# A nanobody against a DUF2750 protein, mutation by mutation

The starting design was a nanobody that set all three CDR loops against a DUF2750 domain-containing protein from Gammaproteobacteria.

Target sequence: MTNELSTDQRVALLVAPDAERLTYFVEKVKESKEVWSLSNEEGYVMVETDDGDCVMVWPDAEFAAQWAVDEWDDCEPVGIALEEFQSTWIPSLEKDEITLAVFPNIEDEGRLTSASELKVLLEG

Starting nanobody: EVQLVESGGGLVQPGGSLTLSCAASGFDLILYSMAWYRQAPGKKRELVAGINHLGRTIYMDSVKGRFTISRDNAKNSVYLQMNSLRAEDTAVYYCAAKPVFYRSGPGSDLYWGQGTLVTVSS

Backbone model:
Amino acid sequence: MTNELSTDQRVALLVAPDAERLTYFVEKVKESKEVWSLSNEEGYVMVETDDGDCVMVWPDAEFAAQWAVDEWDDCEPVGIALEEFQSTWIPSLEKDEITLAVFPNIEDEGRLTSASELKVLLEG
Amino acid sequence: EVQLVESGGGLVQPGGSLTLSCAASGFDLILYSMAWYRQAPGKKRELVAGINHLGRTIYMDSVKGRFTISRDNAKNSVYLQMNSLRAEDTAVYYCAAKPVFYRSGPGSDLYWGQGTLVTVSS
Repeated sequence: MTNELSTDQRVALLVAPDAERLTYFVEKVKESKEVWSLSNEEGYVMVETDDGDCVMVWPDAEFAAQWAVDEWDDCEPVGIALEEFQSTWIPSLEKDEITLAVFPNIEDEGRLTSASELKVLLEG
Repeated sequence: EVQLVESGGGLVQPGGSLTLSCAASGFDLILYSMAWYRQAPGKKRELVAGINHLGRTIYMDSVKGRFTISRDNAKNSVYLQMNSLRAEDTAVYYCAAKPVFYRSGPGSDLYWGQGTLVTVSS
């Protein structure tokens, strides 16, 4: 069982700059061996940006669950094993040129990161 | 190359059973929702059974309780177990795959197999 964040630690992450949230995401995912995203029965939530479509990922289920509101209230957090994420999601997202929005909070979409870039960070 | 190859069709008597298989290549099945469709002569293609990426299943009313869809992500395969077959189940059965990175709006393309014929004849 990984240690859970305190309420104060969660607030600090949510207001931190996107680069700091990316760093936390990478460290947490490497420790927990899980990547979290948001999905309904049709598929994982994608958001459209000026540069194309992206998929959202979070370091734990509780952060992802905060987004299951409004237009996404039919969605639930879904955990993906890190090994599965690296062997399936990363190649597929690279092929389709879909980026990742890493650890968004309510007020911003998070660090937009290419699948190739995230692959390198997770292997480091 | 994304490919879906169905197998297991054939001639069977009413009340009999068949298992259809769909082997996927060129992609990881875990990133797709899967379904079986069928098309009888002169009729539109209809959804028979589906299993999404979360493992949740749906069935058309006429096959519920008789057919079972399942997936084996390790073997990159989807199955349709068909029991208590009836003449009206005669059709070409198609395996279909839909990507899990869903975009709202029309034109989410399905990948289709070539189909396998099931004939239920007394």

The structures and binding effects here are a model's plausible guesses, not measurements. Numbering is sequential along each chain, following no antibody scheme.

In CDR1, Asp28, Ile30 and Leu31 lay along the target's helical surface at Glu84, Thr88 and Trp89. In CDR2, Asn52 hydrogen-bonded to the target's Glu41 backbone and His53 to its Ser39, while Leu54 leaned on its Val78 and Arg56 paired with its Glu41 and Glu76. In CDR3, Val100 made a main-chain hydrogen bond with target Tyr44, and Phe101 nestled among the target's Tyr44, Met46, Trp89 and Leu93. The binder's Lys98 and Tyr102 met target Glu42, and its Arg103 paired with target Asp53.

Each trial mutated the best design so far, called the template, and was judged against it.

## Trial 1: L54F, R56K and V100F

Once L54F, R56K and V100F were introduced, the binder was predicted to bind far more loosely. The model could no longer place it reliably. The new rings may have been too bulky beside target Val78 and Tyr44, but no single mutation can be blamed.

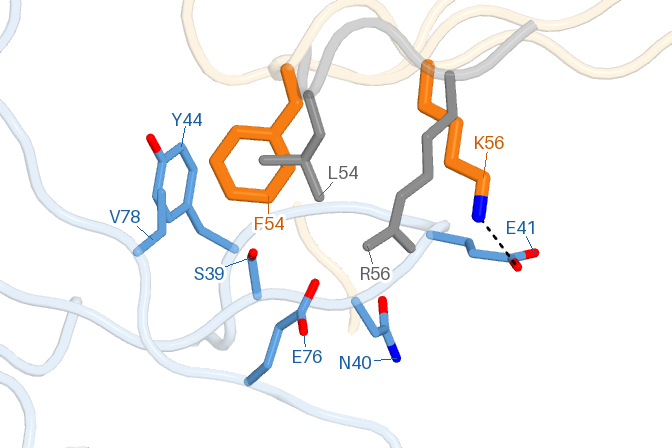
L54F and R56K, with old side chains in gray and new ones in orange, near target Glu41, Glu76 and Val78 in blue. These views use one predicted model apiece and draw its polar contacts as dashes; the text counts only contacts that most of the models share.

## Trial 2: D28Q, I30N and L31Q

The binder with D28Q, I30N and L31Q was a far weaker predicted hit than the template. Its position became uncertain. Ile30 and Leu31 had covered the target helix around Thr88, and polar amides presumably made poor substitutes for that hydrophobic cover.

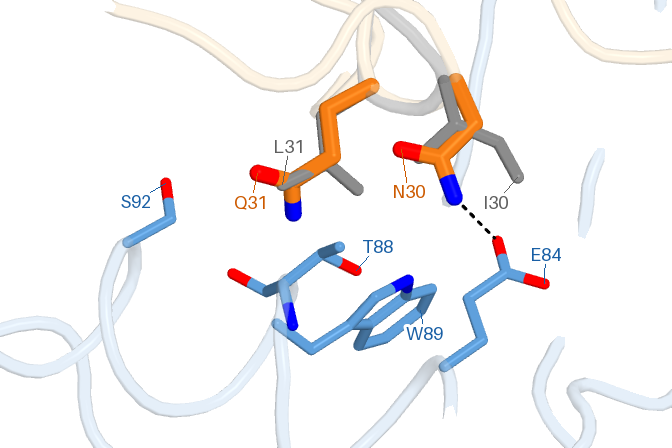
L31Q and I30N beside target Glu84, Thr88 and Trp89.

## Trial 3: I30S, K98R and V100A

The binder was modified through I30S, K98R and V100A, and its predicted affinity held about steady. Ser30 only grazed the helix, Ala100 lost side-chain contact with target Tyr44, and Phe101 left target Trp89 and Leu93. In exchange, Arg98 added a hydrogen bond to the target's Glu42 backbone, and Tyr102 gained main-chain bonds to target Tyr44 and Met46. Gains and losses may have cancelled, and the starting design remained the template.

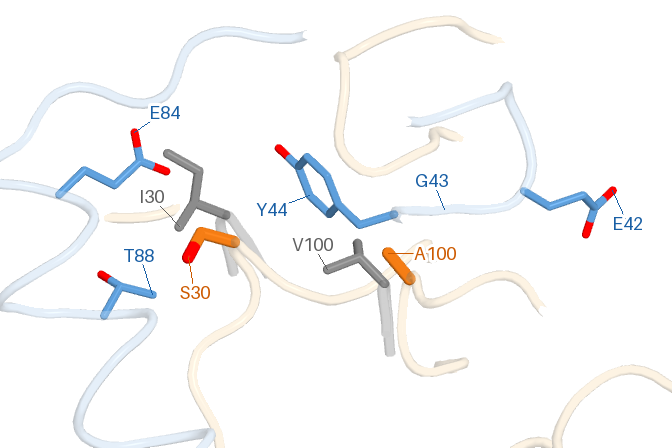
V100A and I30S with target Tyr44, Glu84 and Thr88.

## Trial 4: S104R

With S104R in place, the binder was predicted to bind more tightly. The serine had made no lasting contact, whereas the arginine lay against target Val45, hydrogen-bonded to the Glu71 backbone and formed a salt bridge with Asp74. Binder Tyr102 also gained hydrogen bonds to target Asn40 and the Tyr44 backbone. A long, positive side chain apparently reached an acidic patch that serine could not. This design became the template.

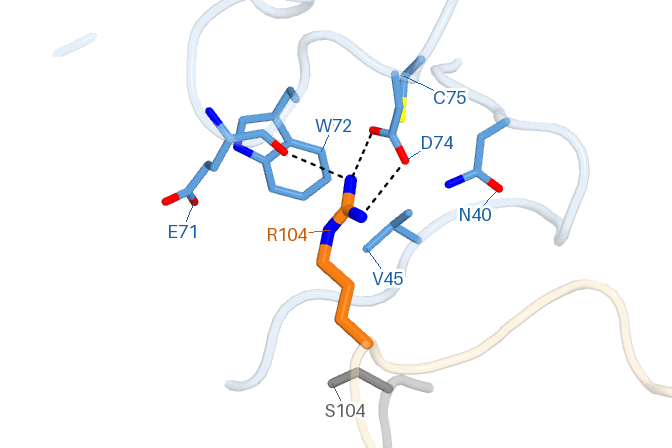
S104R among target Val45, Glu71 and Asp74.

## Trial 5: V100A, Y102F and S108G

The variant with V100A, Y102F and S108G was computed to be far weaker than the new template. No dependable binding mode emerged. Ser108 had had no steady partner, but Val100 and Tyr102 had both gripped the target's Tyr44 loop, so trimming them together may have loosened that hold.

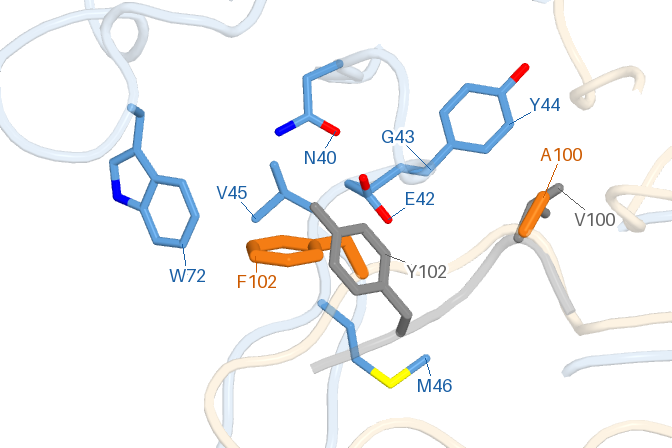
Y102F and V100A along target Asn40, Tyr44 and Met46.

## Trial 6: D28P, V100A and F101L

When the binder took on D28P, V100A and F101L, its predicted affinity fell. Pro28 added contact with target Ser92, but Ala100 kept only its backbone bond, and Leu101 missed target Val55 and Leu93, which phenylalanine had reached. The smaller side chains probably filled this hydrophobic site less well, though their effects were not separated.

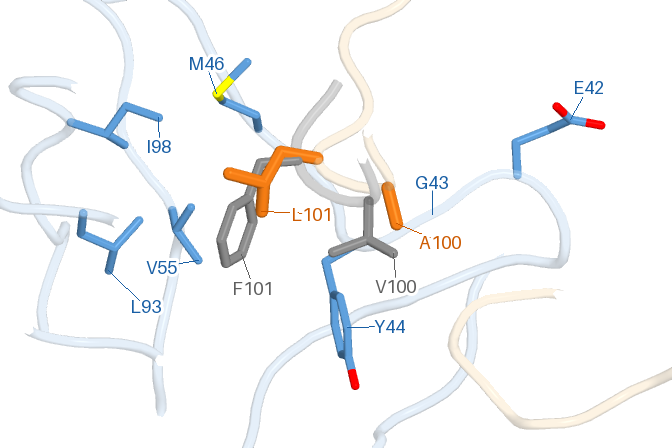
F101L and V100A with target Tyr44, Met46, Val55 and Leu93.

## Trial 7: D28P, Y32F and R56G

After D28P, Y32F and R56G, the binder was expected to hold the target more loosely. Pro28 still touched target Thr88, and position 32 remained without a steady partner. Gly56 gave up the salt bridge to target Glu41, while Phe101 lost target Met46 and Arg104 shifted from target Val45 to Trp72. Which change mattered was unclear.

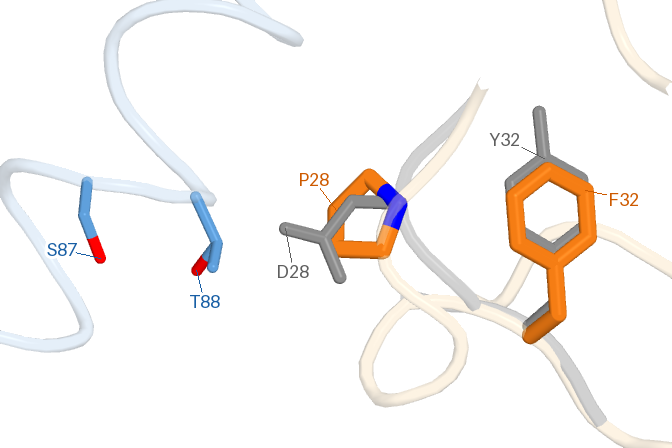
D28P and Y32F near target Ser87 and Thr88.

## Trial 8: V100A

The binder with V100A alone was a weaker predicted hit than the template. Alanine preserved the backbone bond to target Tyr44 but lost the packing against it. Binder Tyr102 and Arg104 also slipped off target Val45, suggesting that valine's branched side chain helped seat the neighbouring stretch of CDR3.

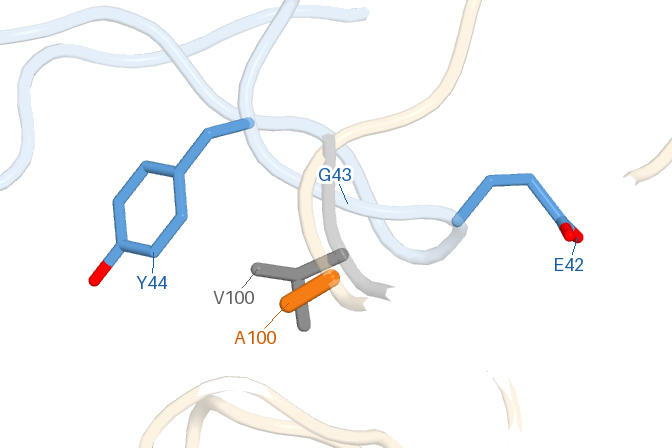
V100A beside target Glu42, Gly43 and Tyr44.

## Trial 9: Y102F

The binder was changed through Y102F alone, and its computed affinity dropped. The ring and backbone stayed on the target loop, but without the hydroxyl the hydrogen bond to target Asn40 became a simple touch. Binder Arg104 also lost target Val45. Either loss could account for the decline, despite a new hydrogen bond from Asn52 to target Glu41.

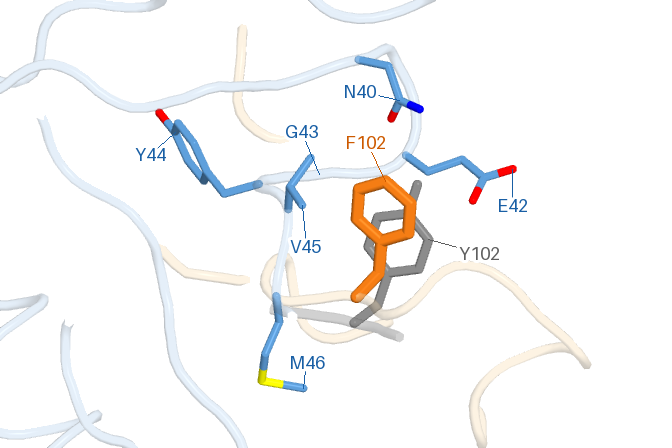
Y102F with target Asn40, Tyr44 and Val45.

## Trial 10: H53F, R56N and Y102K

Once it carried H53F, R56N and Y102K, the binder was predicted to bind much more loosely. The model found no convincing placement. Phenylalanine could not reproduce His53's hydrogen bond to target Ser39, asparagine lacked Arg56's charge, and lysine offered no ring for the target loop; any of these might have contributed.

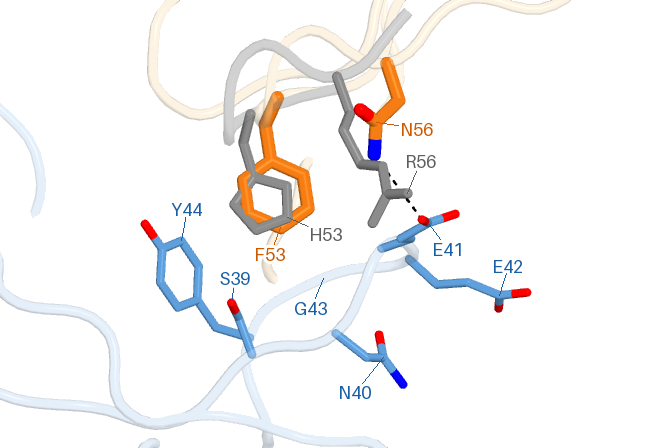
H53F and R56N near target Ser39, Glu41 and Tyr44.

## Trial 11: L31Q, S33Y and L54R

The design with L31Q, S33Y and L54R was modelled as a far weaker hit than the template. Its orientation was unresolved. Leucines that had rested on target Trp89 and Val78 became polar or charged, and a large ring replaced a serine that just brushed target Glu42. Lost hydrophobic contact and crowding were both plausible causes.

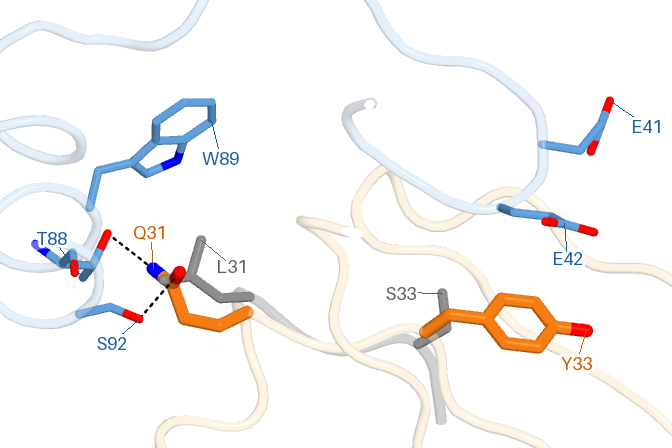
L31Q and S33Y with target Glu42, Thr88 and Trp89.

## Trial 12: L31K, R56L and V100L

With the mutations L31K, R56L and V100L, predicted affinity fell steeply. There was no trustworthy complex to inspect. Lys31 would have brought a charge to the hydrophobic contact with target Trp89, and Leu56 could not have formed a salt bridge with target Glu41, but their shares in the decline are unknown.

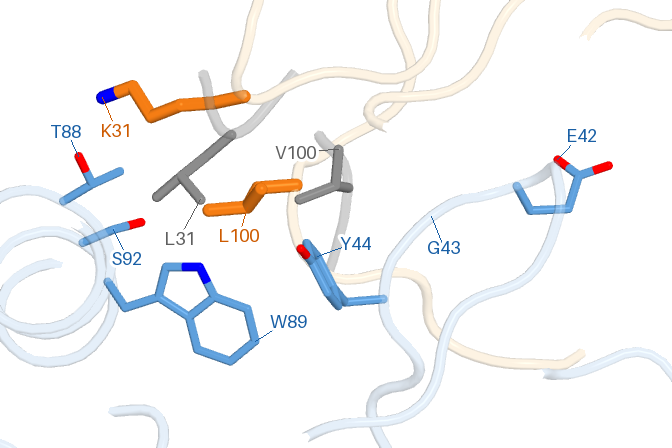
V100L and L31K near target Tyr44, Thr88 and Trp89.

## Trial 13: L54N, R56Y and V100L

Once L54N, R56Y and V100L were made, the binder was expected to bind far more loosely. Again it had no well-defined position. Asparagine probably suited target Val78 poorly, and leucine, which branches farther out than valine, may have fitted awkwardly beside target Tyr44. Neither was tested alone.

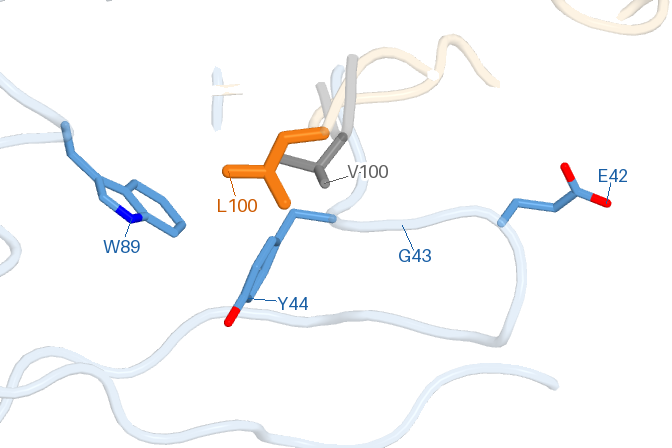
V100L beside target Gly43, Tyr44 and Trp89.

## Trial 14: V100D

The binder with V100D was a far weaker predicted hit than the template. This one mutation left the model unsure where it sat. Valine had rested against target Tyr44, and a carboxylate there would presumably have had to shed water while facing repulsion from nearby target Glu42.

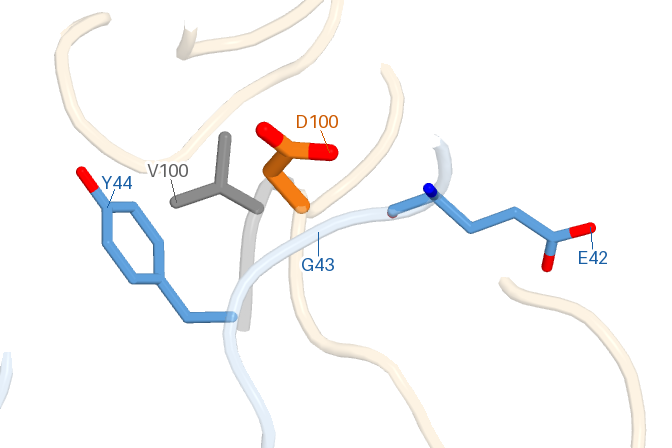
V100D next to target Glu42, Gly43 and Tyr44.

## Trial 15: I58K, Y102F and P106E

The binder was modified through I58K, Y102F and P106E, and its predicted affinity rose. Phe102 again lost the hydrogen bond to target Asn40, though this time Arg104 stayed on target Val45. Since Y102F alone had hurt the same template, the gain presumably came from Lys58, Glu106 or both. Neither touched the target consistently, so the contacts do not explain it. All three mutations joined S104R in the template.

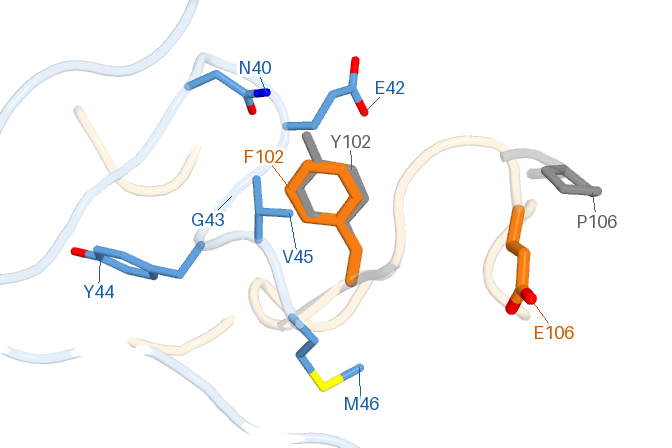
Y102F and P106E with target Asn40, Tyr44 and Met46.

## Trial 16: D28T, S33P and F101Y

With D28T, S33P and F101Y introduced, the binder was predicted to bind far more loosely. It could not be positioned with any certainty. Tyr101 would have pushed a hydroxyl toward the target's hydrophobic Met46, Val55 and Leu93, and Pro33 might have distorted CDR1, but the trial did not distinguish these possibilities.

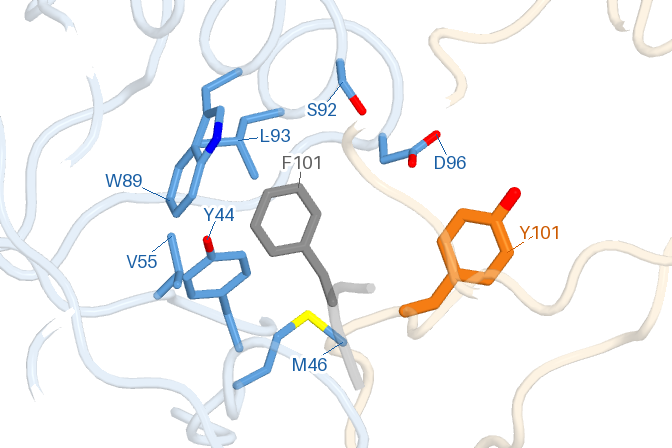
F101Y, laid onto the earlier design's pose, among target Tyr44, Met46, Val55, Trp89 and Leu93.

## Trial 17: D28P, S33N and G107E

The binder with D28P, S33N and G107E was a stronger predicted hit than the template. Where Ser33 had only skimmed target Glu42, the longer Asn33 hydrogen-bonded to its backbone. Pro28 kept the contact with target Thr88, and Glu107 found no regular partner. The new bond is an attractive explanation, although it was not isolated. All three mutations were carried forward.

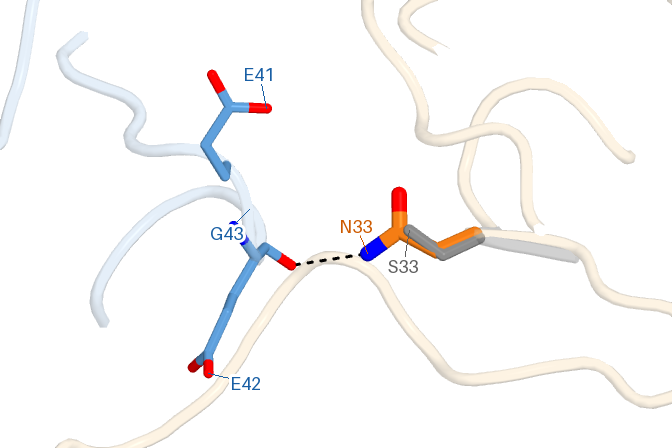
S33N beside target Glu41, Glu42 and Gly43.

## Trial 18: R56S

The binder was altered through R56S, and its predicted affinity stayed about level. Serine lost the salt bridges to target Glu41 and Glu76 and put nothing in their place. Those pairings apparently added little, perhaps because water competed for the charges. The template kept Arg56.

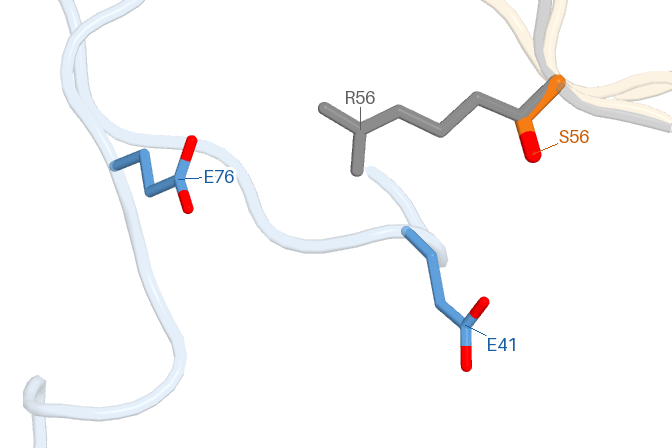
R56S with target Glu41 and Glu76.

## The final design

The best design came from trial 17 and was predicted to bind far better than the start. It carried D28P, S33N, I58K, Y102F, S104R, P106E and G107E. Its confidently modelled interface also included salt bridges from framework Glu1 to target Lys95 and from Arg103 to target Glu48.

Final nanobody: EVQLVESGGGLVQPGGSLTLSCAASGFPLILYNMAWYRQAPGKKRELVAGINHLGRTKYMDSVKGRFTISRDNAKNSVYLQMNSLRAEDTAVYYCAAKPVFFRRGEESDLYWGQGTLVTVSS

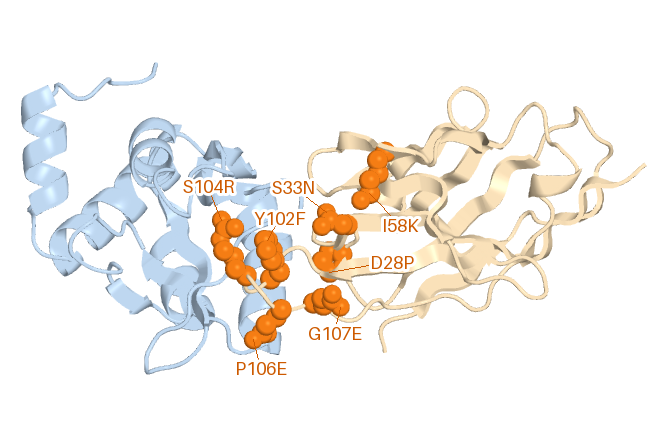
The whole final complex, with the target pale blue, the binder pale orange and side chains that differ from the start as orange spheres.

## What this target wants from a binder

The predictions favor a CDR3 whose backbone pairs with target Tyr44 and Met46. Binder position 100 preferred valine: alone, alanine was worse and aspartate far worse. Phe101 filled the hydrophobic site around target Val55, Trp89 and Leu93, and combinations containing leucine or tyrosine there lost ground. Position 102 suited an aromatic ring, with tyrosine preferred in the direct comparison. Arginine at 104, reaching target Glu71 and Asp74, gave the only gain traceable to a single mutation.

Around that core, on the less certain evidence of combined mutations, the predictions favor aliphatic side chains at binder positions 31 and 54, histidine at 53 and a small hydrogen-bond donor such as asparagine at 33. Charge seemed to depend on placement, since Arg56 was dispensable and glutamates at 106 and 107 were tolerated despite the acidic target. The changes the predictions argue against are shrinking Val100 or making it acidic, replacing Phe101, and putting polar side chains in place of the leucines facing target Trp89 and Val78.